Interviewer: The target is Cytochrome C2 from Pseudomonadota, possibly one domain of it: MSIQRIQPNSRLSRALVYDGRVYVTGQVARNRVQDVFAQTTEVLGLIDELLEESGSDKNHILFAQIWLRNIEADFAQMNAAWEAWIEDGHVPARATVEAKLAAPDILVEIAVTAATVKE

The starting antibody Fv, numbered sequentially along each chain, is: VH: QVQLVQSGAEVKKPGSSVKVSCKASGGTRGLRRINWVRQAPGQGLEWMGGIRLNSGTANYAQKFQGRVTITADKSTSTAYMELSSLRSEDTAVYYCARRDPQIEKDGKKTMVWGQGTTVTVSS VL: QSVLTQPPSASGTPGQRVTISCSGSSSLMLSNYINWYQQLPGTAPKLLIYDDDKRASGVPDRFSGSKSGTSASLAISGLQSEDEADYYCAAKDLALGVWVFGGGIKLTVL

Predicted structure:
């Protein structure tokens, strides 16, 4: 079985598909003047797009790793965006931790692993 | 290669409804999202709504909320768009399209559109 | 309300370079990628540019896209008569879950 690479560049692929699993690279918002709620909403939208392109969807996420620049300040608003996005009965495993992240205006980064949707 | 094939042209009277089908064929993936876009004569492209074929979950443009119903039949990989209370202003070509571009062999993307369905609303 | 704005028309002569613009709100333009579509008379739209600046499969490199701030541009160099078409910018507004088209621009090749 082979690795399918979704949107590769010289540094990374935005997603990989292997053995019925999808691995989505950590997503950050492009619009970084927004607050954490809006950045999380944008990030989750980017994840939706990559999962669809990879033959999956948000209801097949197995694990989500969330990094917050300031977890004390932003945990509640990030969760508000997350909970608005997640559908009942399809809640994935999740870990949320604090990290400095690649730039000071990046408030949230999310990476997911998902199962492909079987036809 | 993925294709979207739409139902044929229709002529309708004001006040009636039209239901246009859009069948996905060829190398289908498990989950796909279909958009519906219309174009009145001499006018631009106008998004009406979309649906996930696998789940049947639909969303709609505000302008069409209450008049449009978008559904799917997962077993036949077919989406449907029904527009009710037709007016002459609804005369248009109705397209279905994949919501997301597809990756081709050259590593670039293409978009898949149906051929269009002409709906004419006249008395 | 998510809106993409384009001028209604543009023109050029064969061999020239033309630039077609598209603008929108800060929230729409900064959070979302812009795609460009070409529509020849009597046909379905064809994807030219995706993700602001990437050419779709089979699209010649004389077509290019860019985005700066709240403005996106499609440039066509070496203009040909077959480039006479309608051109639309579009975005998926990820926050609202909707698809947005610009009003379109008719390009005439003189």
């Amino acid at each position: 079985m082979s690795i399918q690479r979704i949107q590769p560049n010289s540094r990374l692929s935005r997603a990989l598909v292997y053995d019925g699993r999808v691995y989505v690279t950590g997503q950050v918002a492009r619009n970084r003047v927004q607050d954490v709620f809006a950045q999380t909403t944008e990030v989750l939208g980017l994840i939706d797009e990559l999962l669809e392109e990879s033959g999956s969807d948000k209801n097949h996420i197995l694990f989500a790793q969330i990094w917050l620049r300031n977890i004390e300040a932003d945990f509640a608003q990030m969760n508000a965006a997350w909970e608005a996005w997640i559908e009942d009965g399809h809640v994935p495993a999740r870990a949320t931790v604090e990290a400095k992240l690649a730039a000071p205006d990046i408030l949230v980064e999310i990476a997911v692993t998902a199962a492909t949707v079987k036809e | 290669q993925v294709q979207l094939v739409q139902s044929g042209a229709e002529v309708k009277k004001p006040g009636s409804s039209v239901k246009v089908s859009c069948k996905a064929s060829g190398g289908t993936r498990g989950l796909r999202r279909i958009n519906w876009v219309r174009q009145a004569p001499g006018q631009g492209l106008e998004w009406m709504g979309g649906i996930r074929l696998n789940s049947g979950t639909a969303n709609y443009a505000q302008k069409f909320q209450g008049r449009v119903t978008i559904t799917a039949d997962k077993s036949t990989s077919t989406a449907y768009m029904e527009l009710s209370s037709l007016r002459s202003e609804d005369t248009a070509v109705y397209y279905c399209a994949r919501r997301d571009p597809q990756i081709e062999k050259d590593g670039k993307k293409t978009m898949v559109w149906g051929q269009g369905t002409t709906v004419t609303v006249s008395s | 309300q998510s809106v993409l704005t384009q001028p209604p028309s543009a023109s050029g002569t064969p061999g020239q370079r033309v630039t077609i613009s598209c603008s929108g709100s800060s929230s729409l333009m900064l959070s979302n990628y812009i795609n460009w579509y070409q529509q020849l008379p009597g046909t379905a739209p064809k994807l030219l540019i995706y993700d602001d600046d990437k050419r779709a499969s089979g699209v010649p490199d004389r077509f290019s896209g860019s985005k700066s701030g709240t403005s996106a541009s499609l440039a066509i160099s070496g203009l040909q008569s077959e480039d006479e078409a309608d051109y639309y910018c579009a975005a998926k507004d990820l926050a609202l879950g909707v698809w947005v088209f610009g009003g379109g621009i008719k390009l005439t090749v003189l």

Designer: All structures and binding changes here are computed predictions, not observations.

Interviewer: How does the first round go, with heavy R29F/E104S and light K92L?

Designer: It ranks far worse, and the model cannot place the antibody reliably. Beforehand, light K92 in CDR-L3 forms a salt bridge with target E49, while the two heavy residues contribute little contact. Losing that charge pair is a plausible cause, though the replacements aren't separated.

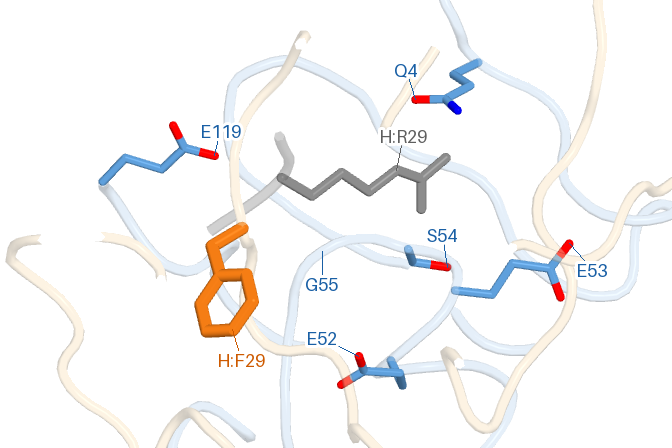
Heavy R29F is overlaid on the earlier pose near target Q4, E52 to G55 and E119, with the old side chain gray, the new orange and the target blue. The close-ups each come from a single predicted structure, whose polar contacts are dashed; the text follows the consensus of the predictions, so the two can differ.

Interviewer: What about heavy K109R, in CDR-H3?

Designer: It is predicted to boost binding and becomes the working design. Arginine keeps the salt bridge to target E53 but gives up lysine's packing against Q7. Heavy D100 also no longer sits close to target E49 and E52, so reduced repulsion between acids may help.

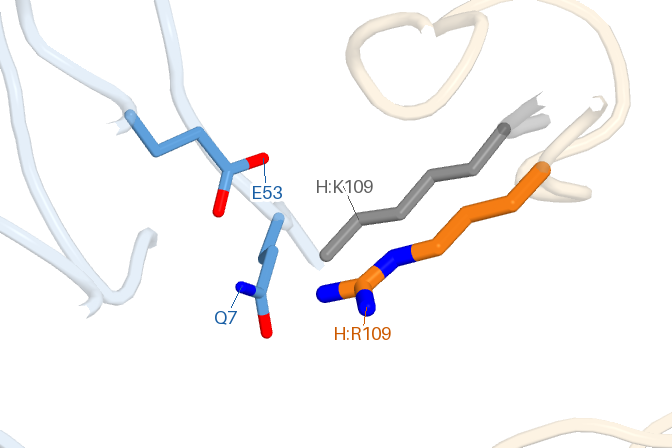
Heavy K109R is shown with target Q7 and E53.

Interviewer: And heavy L31F/R52F/E104S, across all three heavy loops?

Designer: That ranks lower. Heavy F52 rests against target E52 and D57, which arginine only brushes, and the other two positions stay out of steady contact. An aromatic ring may suit this acidic patch poorly, but its effect isn't isolated.

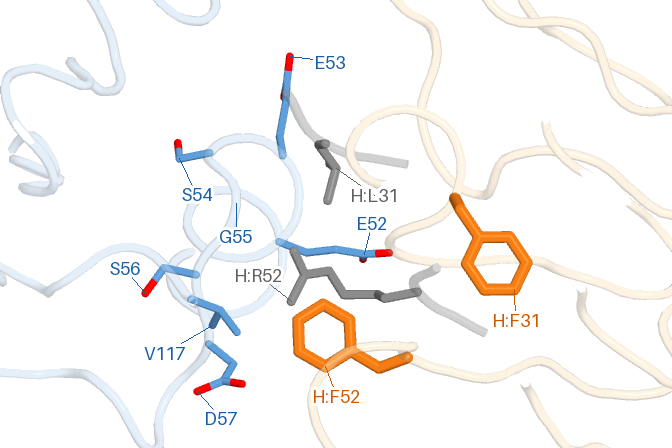
Heavy R52F and L31F appear with target E52 to D57 and V117.

Interviewer: What does light Y33A do in CDR-L1?

Designer: The ranking hardly moves, so tyrosine stays. Alanine loses most of the packing against target R30, while heavy R109 picks up contact with target Q7.

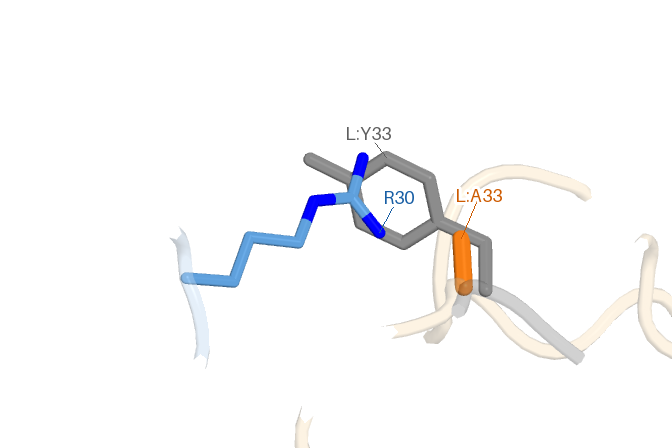
Light Y33A is drawn beside target R30.

Interviewer: And light Y33V?

Designer: It also ranks about level. Valine preserves the packing against target R30. Together, these two rounds suggest that the aromatic ring is dispensable.

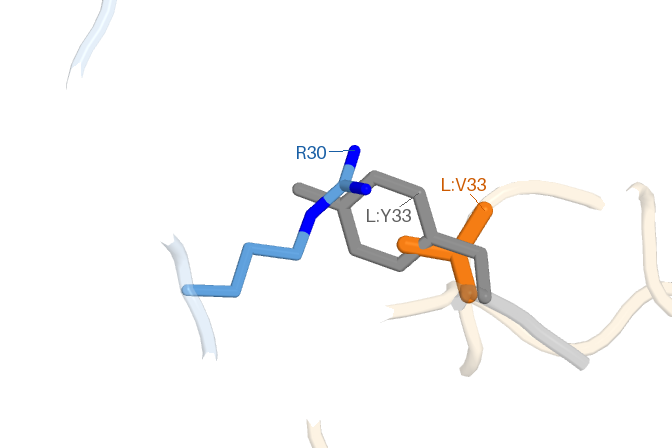
Light Y33V is shown with target R30.

Interviewer: How does heavy N54R fare in CDR-H2?

Designer: The modelled interface deteriorates. Where asparagine has no lasting contact, arginine lies against target V117 and hydrogen-bonds to its backbone. However, light S31 loses its bond to target N31, light L94 leaves target G45, and heavy D100 approaches target E49. Those distant costs may outweigh the local gain.

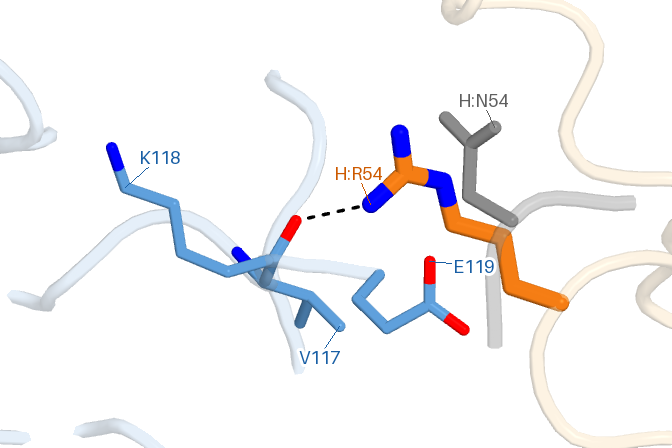
Heavy N54R appears with target V117, K118 and E119.

Interviewer: What happens with heavy R29N/E104M and light L94K?

Designer: The calculation strongly disfavors it and finds no dependable pose. Light L94, in CDR-L3, normally covers target G45, L46 and E49 on a helix. A charged lysine may fit that partly nonpolar surface badly, although the heavy replacements could contribute.

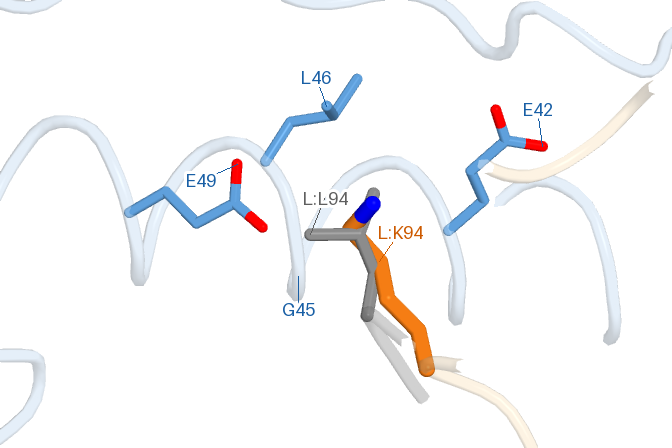
Light L94K is shown with target E42, G45, L46 and E49.

Interviewer: And light S31R alone, in CDR-L1?

Designer: It ranks far lower. Serine hydrogen-bonds to target N31 and E42, whereas with arginine the docking becomes uncertain. The site probably lacks room for a long side chain, even one that complements the nearby glutamate's charge.

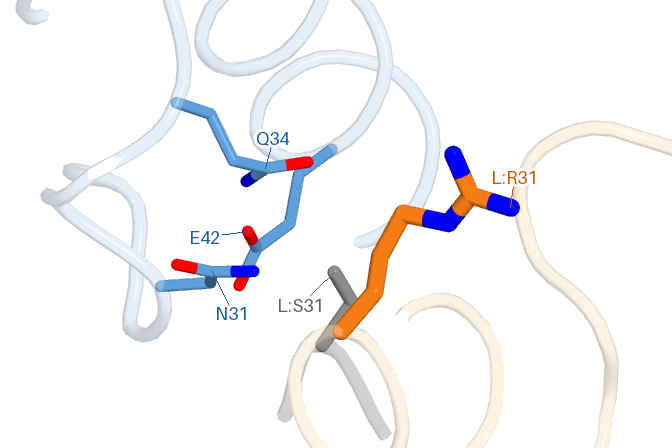
Light S31R is drawn with target N31, Q34 and E42.

Interviewer: What of heavy L31N, in CDR-H1?

Designer: Predicted binding is essentially unchanged, and leucine stays. Leucine has no stable partner, and asparagine only grazes target E52, G55, D57 and V117, apparently too lightly to matter.

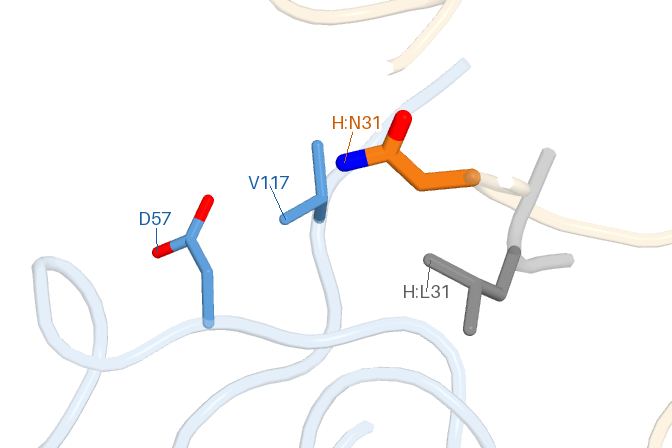
Heavy L31N appears near target D57 and V117, with the earlier binder overlaid on the variant's pose.

Interviewer: And heavy R29N by itself, in the same loop?

Designer: This ranks higher and is carried forward. The residue merely trades a faint touch on target Q4 for one on E119. In CDR-H3, though, heavy P101 now meets target E53, and heavy Q102 gains backbone hydrogen bonds with target Q7 and E53, so the benefit looks indirect. The earlier triple containing this replacement probably suffers from its other members.

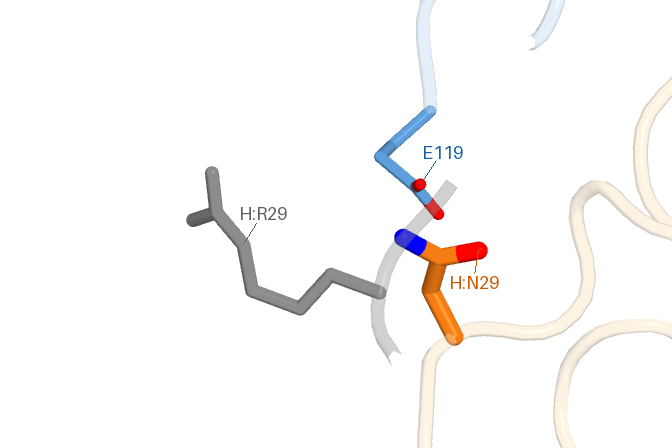
Heavy R29N is shown near target E119, with the earlier binder superimposed.

Interviewer: What if that position changes again, with heavy N29F?

Designer: That is predicted to diminish binding. Phenylalanine finds no steady partner, and both the heavy P101 packing and the heavy Q102 bond to target Q7 disappear. Again, this position seems to influence how the neighboring loop sits.

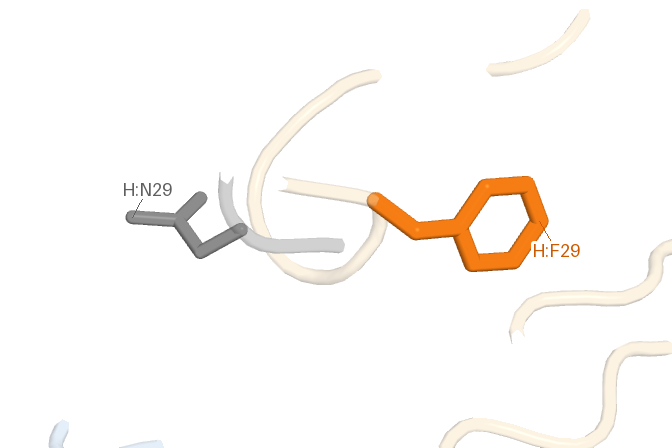
Heavy N29F is shown with the earlier binder superimposed and no target residue near enough to draw.

Interviewer: How about heavy L31S/R52N/D100L?

Designer: The modelled interface improves, and all three join the working design. Heavy position 31 shifts from target G55 to lie against E53, with a hydrogen bond between their backbones. Heavy N52 gives up arginine's bond to the target S56 backbone, and heavy L100 skims target E53. Elsewhere, heavy D106 gains packing against target N9, heavy P101 leaves target E53, and light S31 exchanges target E42 for Q34. The new backbone bond or the removal of an acid near target glutamates could help, but no single replacement can be credited.

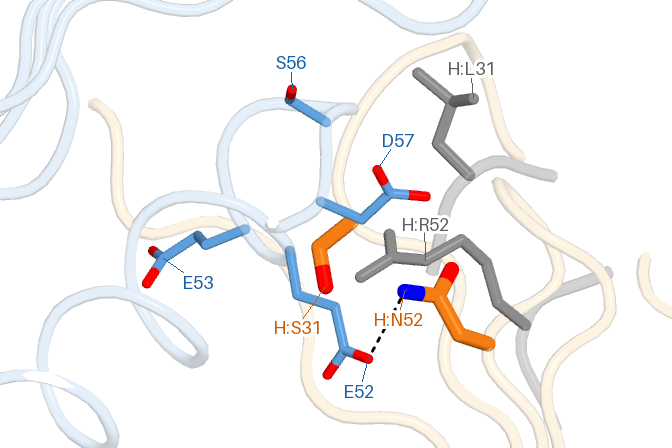
Heavy L31S and R52N appear with target E52, E53, S56 and D57, with the earlier binder superimposed.

Interviewer: What does heavy G30N do in CDR-H1?

Designer: It ranks about the same and isn't kept. Glycine's glancing contacts with target E52 to G55 vanish, as does the light S31 bond to target Q34, at no evident cost.

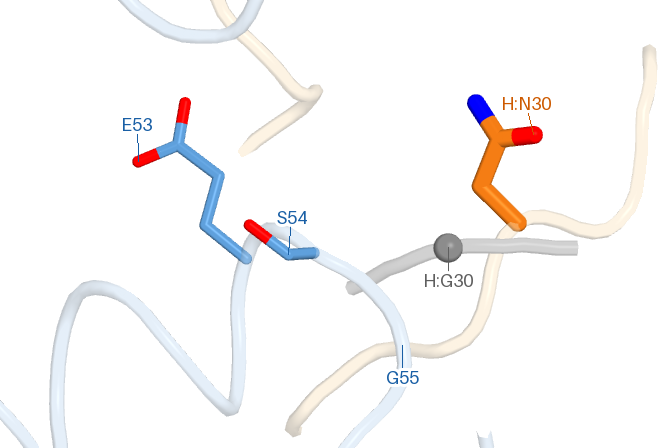
Heavy G30N is drawn with target E53, S54 and G55.

Interviewer: And heavy R32K/D106M with light L94E?

Designer: That combination ranks much worse. Light E94 still touches target L46 but puts a negative charge beside E49. Heavy K32 lacks arginine's salt bridge to target E119, and heavy M106 loses the backbone bond to target P8 and the packing against N9. Any of these could matter, though both combinations that put a charge at light 94 fare badly.

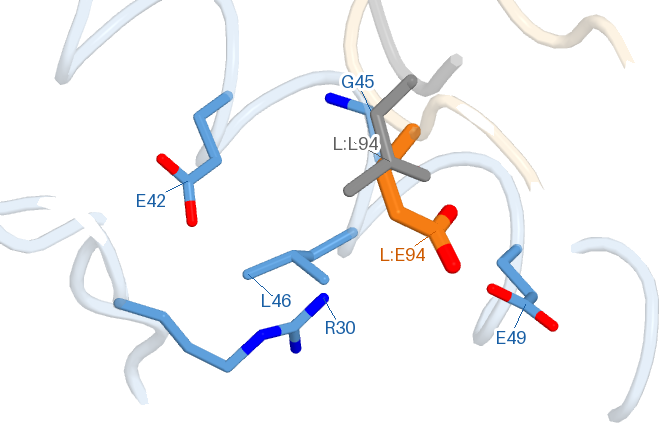
Light L94E is shown with target R30, E42, G45, L46 and E49.

Interviewer: What about heavy R32Y alone, in CDR-H1?

Designer: The calculation has no real preference, so arginine remains. Tyrosine swaps the salt bridge with target E119 for packing against G55. That bridge therefore looks replaceable, at least when another contact is available.

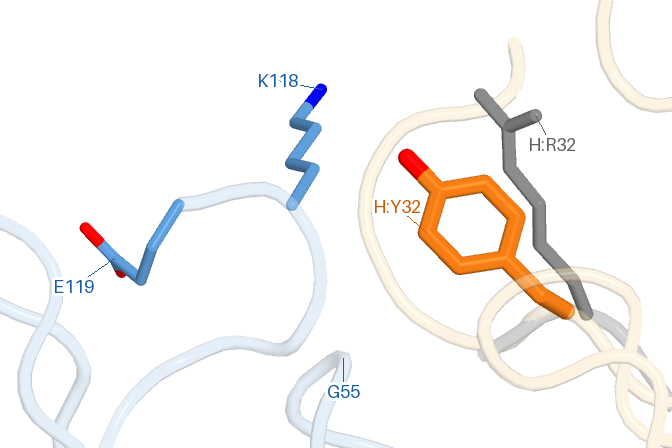
Heavy R32Y appears with target G55, K118 and E119.

Interviewer: And heavy N29H?

Designer: It ranks level with the working design, which stands. Histidine drops the faint touch on target E119, while target R30 gains a salt bridge with light D52, nears the like-charged light K67 and loses a backbone bond with light S31. Local contacts don't explain why histidine is tolerated better than phenylalanine.

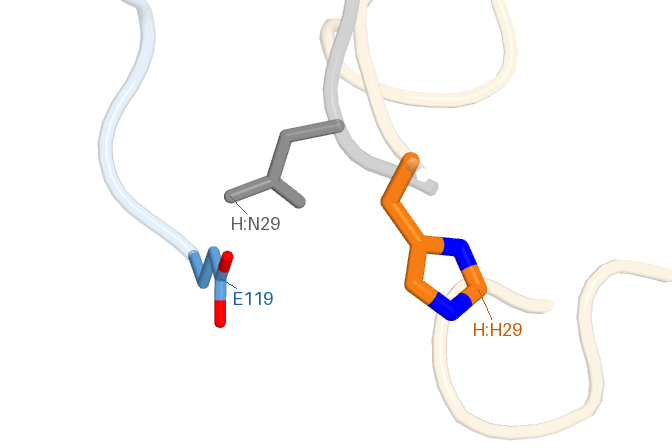
Heavy N29H is drawn near target E119.

Interviewer: How does heavy R33L/E104R/R109L fare?

Designer: It is predicted to diminish binding sharply. Heavy L33, in CDR-H1, still leans on target E52 but cannot form arginine's salt bridge. Heavy L109 loses the bridge to target E53, and heavy R99 loses its own to target E49. Heavy 104 only brushes target P8 either way. Losing three charge pairs along one acidic helix is the likeliest explanation.

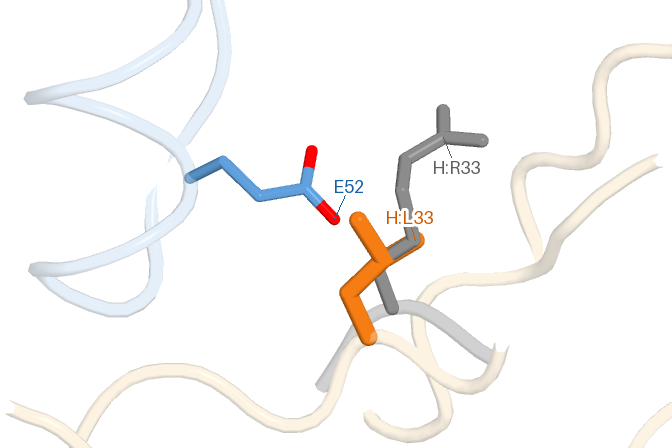
Heavy R33L is shown beside target E52.

Interviewer: Which design ranks best overall?

Designer: The one carrying heavy R29N/L31S/R52N/D100L/K109R, with the light chain unchanged. It ranks far better than the start, and its interface is predicted with confidence: VH: QVQLVQSGAEVKKPGSSVKVSCKASGGTNGSRRINWVRQAPGQGLEWMGGINLNSGTANYAQKFQGRVTITADKSTSTAYMELSSLRSEDTAVYYCARRLPQIEKDGKRTMVWGQGTTVTVSS VL: QSVLTQPPSASGTPGQRVTISCSGSSSLMLSNYINWYQQLPGTAPKLLIYDDDKRASGVPDRFSGSKSGTSASLAISGLQSEDEADYYCAAKDLALGVWVFGGGIKLTVL

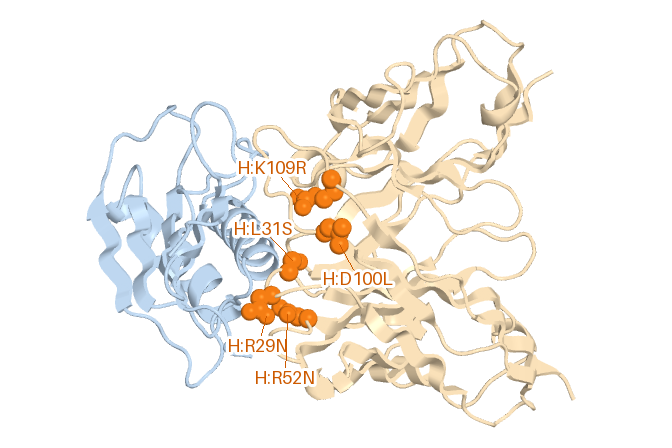
The whole final complex has the target in pale blue, the binder in pale orange and the side chains that differ from the start as orange spheres.

Interviewer: So what does this target want from a binder?

Designer: The predictions favor positive side chains facing its acidic helix: heavy R99 and light K92 at target E49, heavy R33 at target E52, and arginine over lysine at heavy 109 for target E53. They also favor keeping nonpolar light L94 over target G45 and L46, and small, polar light S31 beside target N31. Backbone hydrogen bonds from heavy S31, Q102 and D106 to target E53, Q7 and P8, respectively, extend the modelled interface.

Heavy 29 ranks best as asparagine or histidine, while light 33 and heavy 30 and 32 tolerate the single replacements tried. The predictions argue against arginine at light 31 or heavy 54 and phenylalanine at heavy 29. On the evidence of combined replacements only, they also discourage charging light 94 or removing the positive residues that face the helix.